The target is a cystatin domain-containing protein from Malus.

Target sequence: MRSGCVMALLALFLSHVYSQGLYGFAPIPSTHYPYVIEFAKFAVSEYNKKTTDKLAFERLVKGKYTSGTPIYYVLVIAAKNESLPNIPSSNYEATLTVGPIKTLDSFRKIYGLHAYPPIKI

Starting minibinder sequence: MTEIEQLEAELAALAAEYSRLTDEIQRERAAVGGDDKTPVMKELIRQGEAVLIRMHEVSDRIILLRAQ

Every structure and effect described here comes from computational prediction, and none from measurement.

Problem: What happens when the starting binder takes the mutations T22S+H56T?

Solution: Computed binding goes up, and this variant becomes the reference. In the binder's second helix, H56 rests against target Y65, I71 and Y73 and hydrogen-bonds to Y73. The smaller T56 trades Y73 for target S67, while position 22, in the first helix, only grazes target P100 and K102 before and after. Binder Y18, L52 and I53 gain contacts with target V98, I71 and T69, respectively. Smaller side chains may let the helices settle closer, though neither mutation is tested alone.

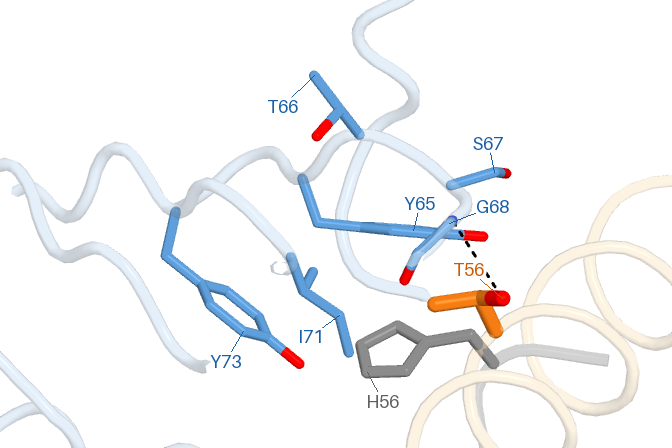
H56T beside target Y65, S67, I71 and Y73, with the old side chain gray, the new one orange and target residues blue. Dashes in these pictures mark polar contacts in a single prediction; a bond that most other predictions lack is treated as absent in the text.

Problem: How does the reference respond to S22R+E49D?

Solution: Computed binding goes down sharply, leaving no reliable bound arrangement. In the reference, S22 sits near target P100 and K102, and E49 in the second helix touches target T69 and P100. A long, positive arginine could crowd the proline and repel the lysine, but the pair does not separate the two mutations.

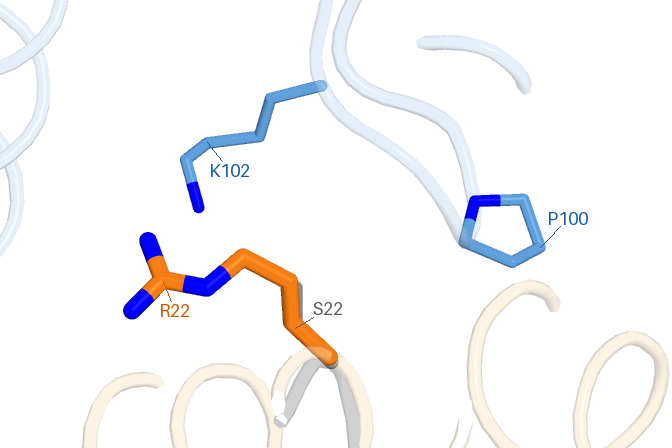
S22R laid onto the reference pose, near target P100 and K102.

Problem: What about K37D+E49D?

Solution: This variant is expected to be a stronger binder, and both mutations pass into the reference. D49 keeps the contacts with target T69 and P100 and adds a hydrogen bond to T69, which the shorter acid may reach more neatly. Binder Y18 also picks up target P100, and I63 picks up target P27. Loop position 37 has no lasting target contact in either form, so contacts cannot explain its share. The result points to arginine as the likely trouble in the previous variant.

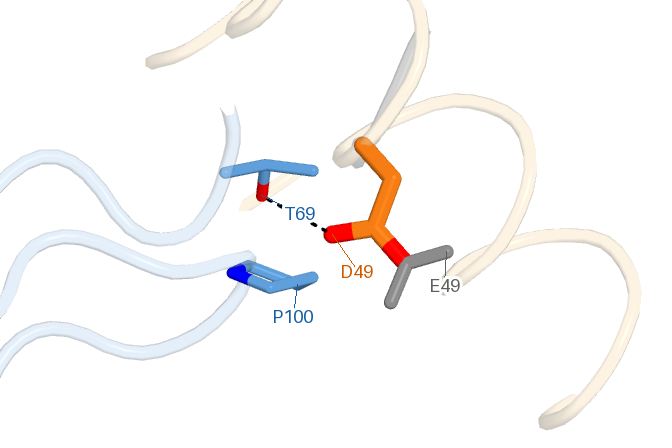
E49D with target T69 and P100.

Problem: Which way does D49E+T56D move the prediction?

Solution: Computed binding goes far down, and the binder cannot be placed with confidence. D49E reverses the change that brought the hydrogen bond to target T69. T56 had nestled among target Y65, S67 and I71, bonding to the backbone of target G68. Since glutamate at 49 was tolerated earlier, partly burying a charge at 56 seems the larger cost.

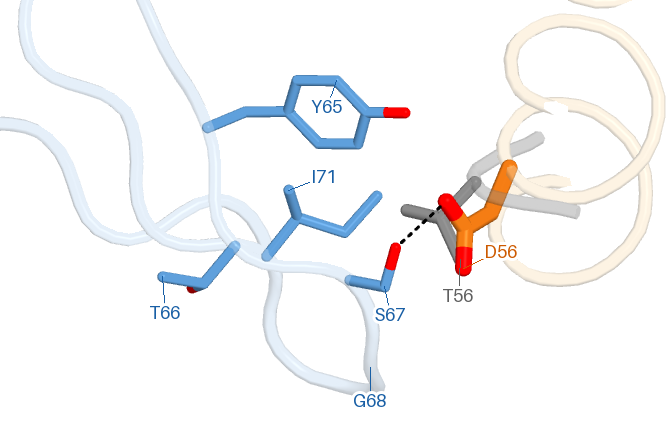
T56D among target Y65, S67, G68 and I71.

Problem: What follows from E8Q+I62L, one mutation in each helix?

Solution: The variant is expected to be a much weaker binder. In the reference, E8 lies against target Y33 and hydrogen-bonds to it, while I62 touches target P29. Neutral glutamine may accept that bond less well, and leucine branches differently, but without a dependable structure the size of the drop stays unexplained.

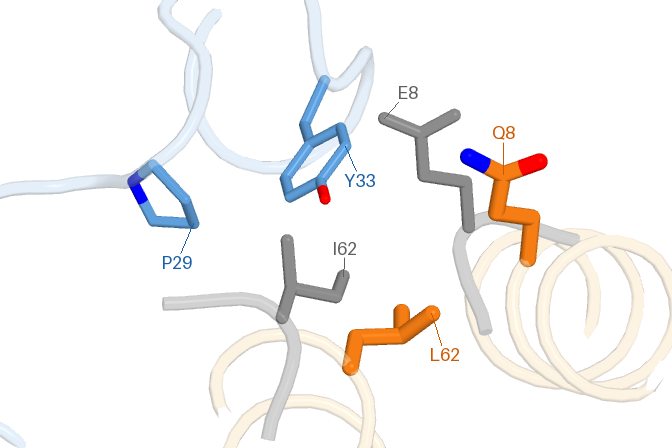
E8Q and I62L with target Y33 and P29.

Problem: Suppose the binder takes I45E+R66L. What changes?

Solution: Computed binding goes down steeply, and the new contacts are uncertain. These positions lie toward opposite ends of the second helix. I45 leans on target P100, and R66 hydrogen-bonds to target Y33 and the backbone of target P29. A leucine side chain cannot make those bonds, and glutamate puts charge beside a nonpolar ring, so either could be responsible.

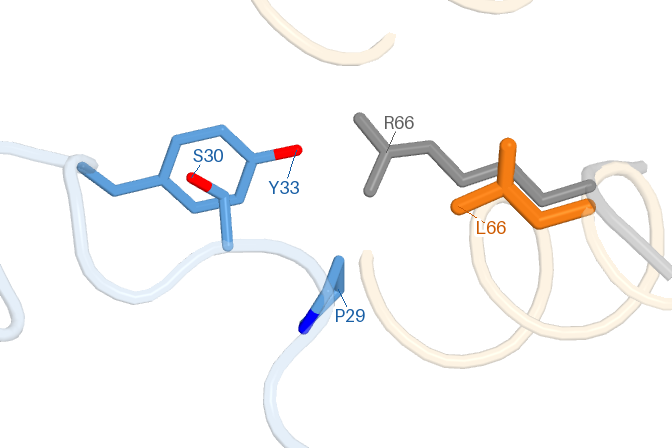
R66L set on the reference pose, near target P29, S30 and Y33.

Problem: How does I25M+I63Q fare?

Solution: It is expected to be a far weaker binder, with no settled position on the target. I25 in the first helix covers target P100 and I101, and I63 in the second meets target P27, P29 and Y65. Compact isoleucines plausibly suit these largely nonpolar patches better than flexible methionine or polar glutamine.

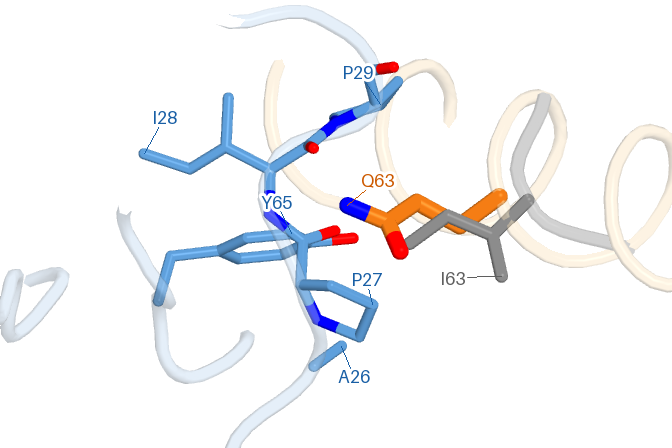
I63Q overlaid on the reference pose, with target P27, P29 and Y65.

Problem: What does the single mutation G48A do?

Solution: Computed binding goes up, and A48 joins the reference. Glycine makes no steady contact from this spot in the second helix, whereas alanine's methyl group reaches target P100. Binder Y18 and D49 lose their own contacts with that proline. The gain belongs to this mutation alone, and may reflect both the new packing and alanine's greater preference for helices.

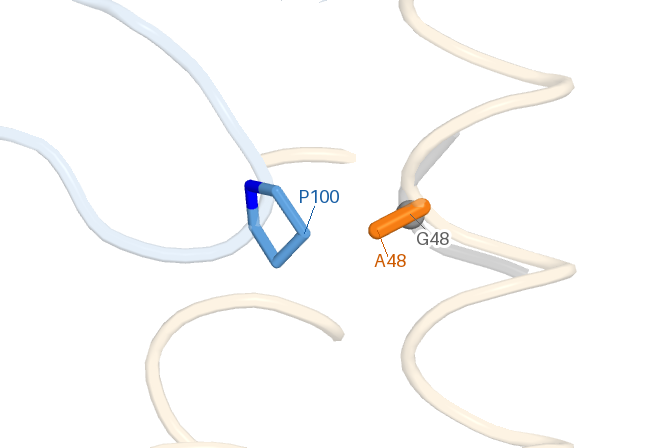
G48A next to target P100.

Problem: Where does I25W+D49W lead?

Solution: Computed binding goes down a long way, and no trustworthy complex emerges. I25 had fitted against target P100 and I101, and D49 had hydrogen-bonded to target T69. Two bulky indole rings may be more than the space beside these target loops can hold.

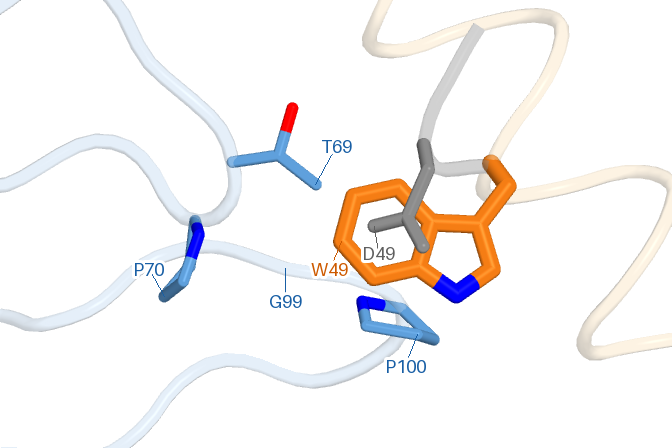
D49W with target T69, P70, G99 and P100.

Problem: Both mutations of L11K+S22M fall in the first helix. What is their effect?

Solution: A much weaker binder is expected, its placement unresolved. In the reference, L11 lies against target Y33 and Y35, and S22 now hydrogen-bonds to the backbone of target P100. Lysine brings charge to an aromatic patch, while methionine adds bulk and removes the hydroxyl; both may hurt.

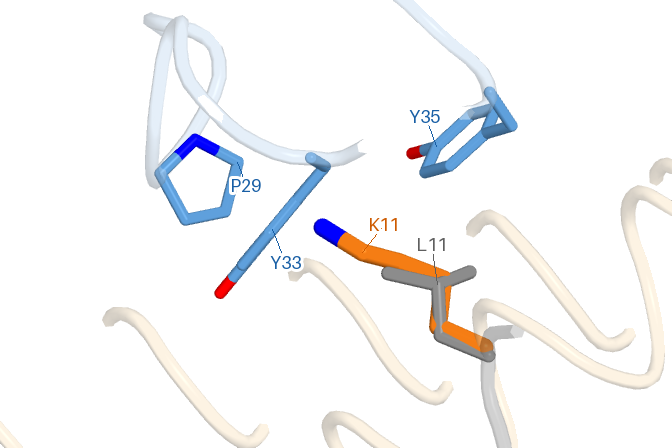
L11K placed on the reference pose, near target P29, Y33 and Y35.

Problem: And S22L+R66V?

Solution: Computed binding goes down heavily, with no clear pose to inspect. Neither new side chain can supply the old hydrogen bonds, from S22 to target P100 or from R66 to target P29 and Y33. Arginine, methionine and leucine at 22 all accompany large losses, suggesting limited room there, although each comes with a second mutation.

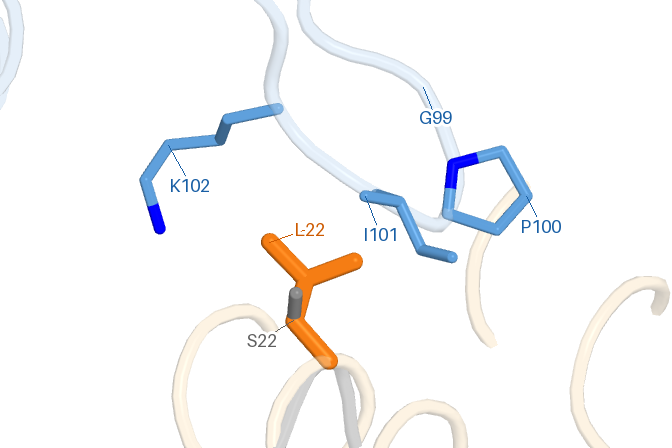
S22L on the reference pose, beside target P100, I101 and K102.

Problem: What should we expect from L11V+Q26E?

Solution: This is expected to be a far weaker binder, and its contacts cannot be read reliably. Valine may be too short to reach target Y33 and Y35 as L11 does, and it favors helices less. Farther along the first helix, Q26 touches target I101, a nonpolar neighbor that may suit a charged glutamate poorly.

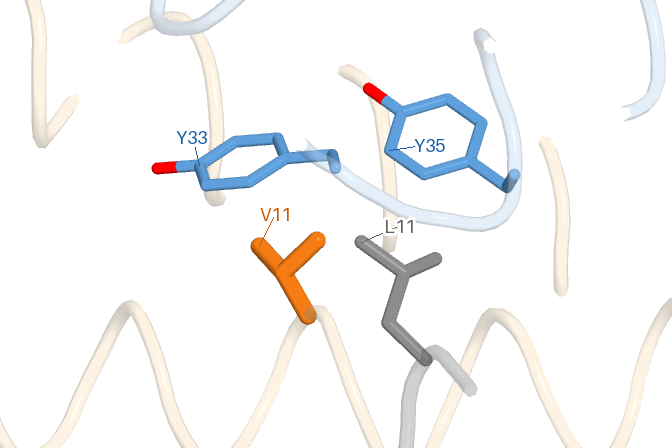
L11V with target Y33 and Y35.

Problem: How does A15V+L52F compare with the reference?

Solution: Computed binding goes down greatly, without a convincing docked structure. A15 in the first helix faces target Y35, and L52 in the second sits among target T69, I71, V98 and G99. Both replacements are nonpolar but larger, so crowding at either site is a reasonable guess.

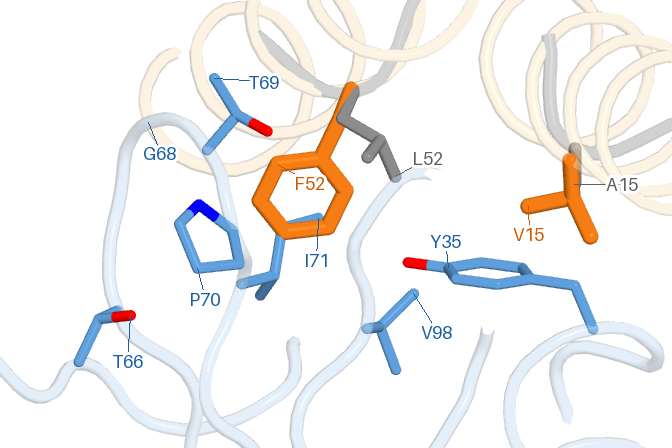
A15V and L52F laid onto the reference pose, with target Y35, T69, I71 and V98.

Problem: What comes of D49Q+I62K?

Solution: The expectation is a much weaker binder, of uncertain orientation. Glutamine is longer than D49 and may miss its hydrogen bond to target T69, as glutamate did. Lysine places a charge where I62 offered target P29 a hydrocarbon surface, which could also contribute.

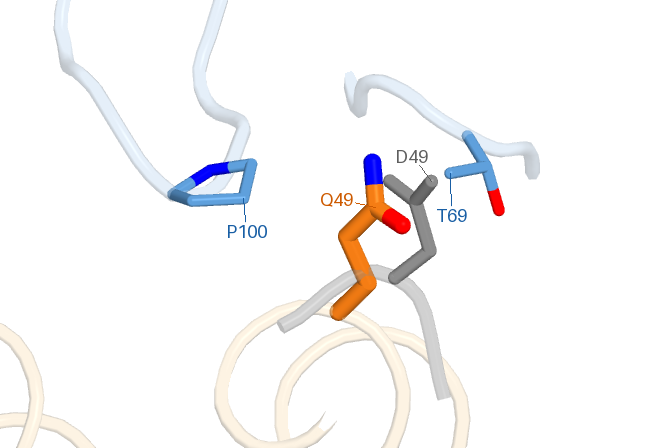
D49Q beside target T69 and P100.

Problem: Does L52Y+D60I raise or lower computed binding?

Solution: It goes down sharply, and the modelled arrangement is unreliable. Tyrosine brings a ring and a hydroxyl to the spot L52 fills by target I71 and V98. In the same helix, isoleucine cannot reproduce the side-chain hydrogen bonds from D60 to target Y65 and S67. Poor fit, lost bonds or both could account for the result.

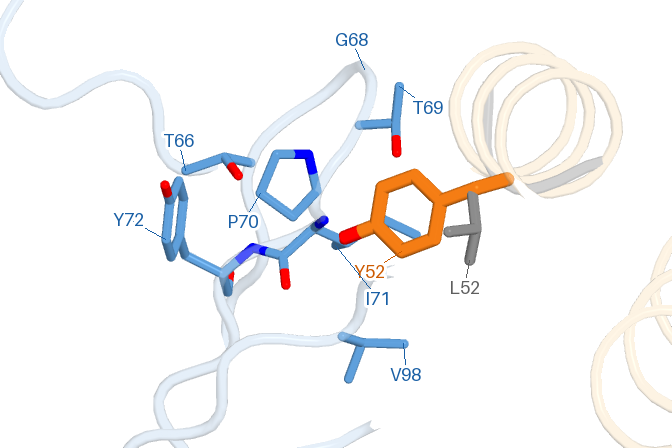
L52Y set on the reference pose, among target T69, I71 and V98.

Problem: What happens with A15I+L52I?

Solution: This variant is expected to be a much weaker binder and has no well-defined pose. Like valine, isoleucine at 15 may crowd target Y35. At 52 it keeps leucine's size but moves the branch, possibly spoiling the fit against target I71 and V98. The two effects cannot be separated here.

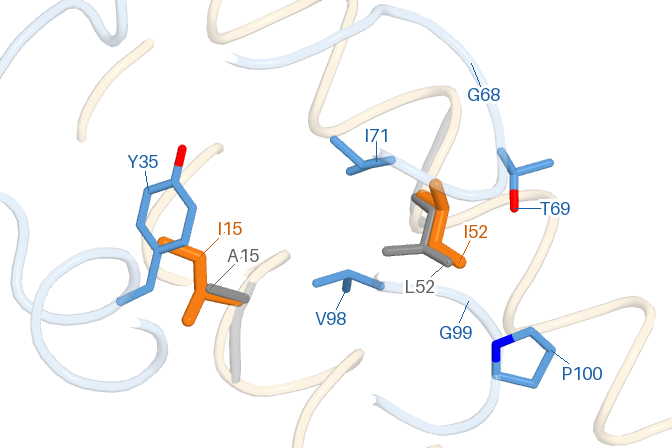
A15I and L52I overlaid on the reference pose, with target Y35, I71 and V98.

The best design overall carries T22S+K37D+G48A+E49D+H56T. It is expected to be a far stronger binder than the start, and its interface is predicted with confidence.

Final sequence: MTEIEQLEAELAALAAEYSRLSDEIQRERAAVGGDDDTPVMKELIRQADAVLIRMTEVSDRIILLRAQ

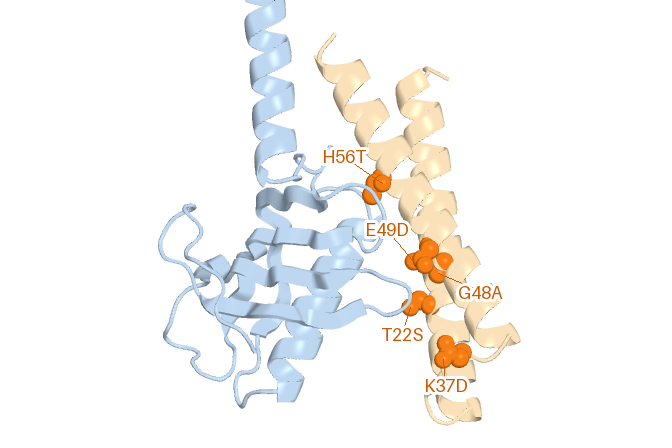
The whole final complex, with the target pale blue, the binder pale orange and side chains that differ from the start as orange spheres.

Against this target, the predictions favor two helices with closely fitted nonpolar side chains. Binder L11 and a small A15 meet the target's Y33 and Y35 patch, L52 sits against target I71 and V98, and I62 and I63 cover target P29. Binder I25, I45 and A48 surround target P100. Binder Y18, never varied, lies against target F39, V98 and K102.

They also favor short polar residues along the target loops: S22 bonding to the backbone of target P100, D49 to target T69, T56 to the backbone of target G68, and D60 to target Y65 and S67. The longer E8 and R66 both hydrogen-bond to target Y33.

Because every loss comes from paired mutations, the cautions are tentative. The predictions argue against extra bulk at binder positions 15, 22 and 49, aromatic rings at 25 and 52, charge at 11, 45, 56 and 62, and nonpolar replacements for the hydrogen-bonding side chains at 22, 60 and 66.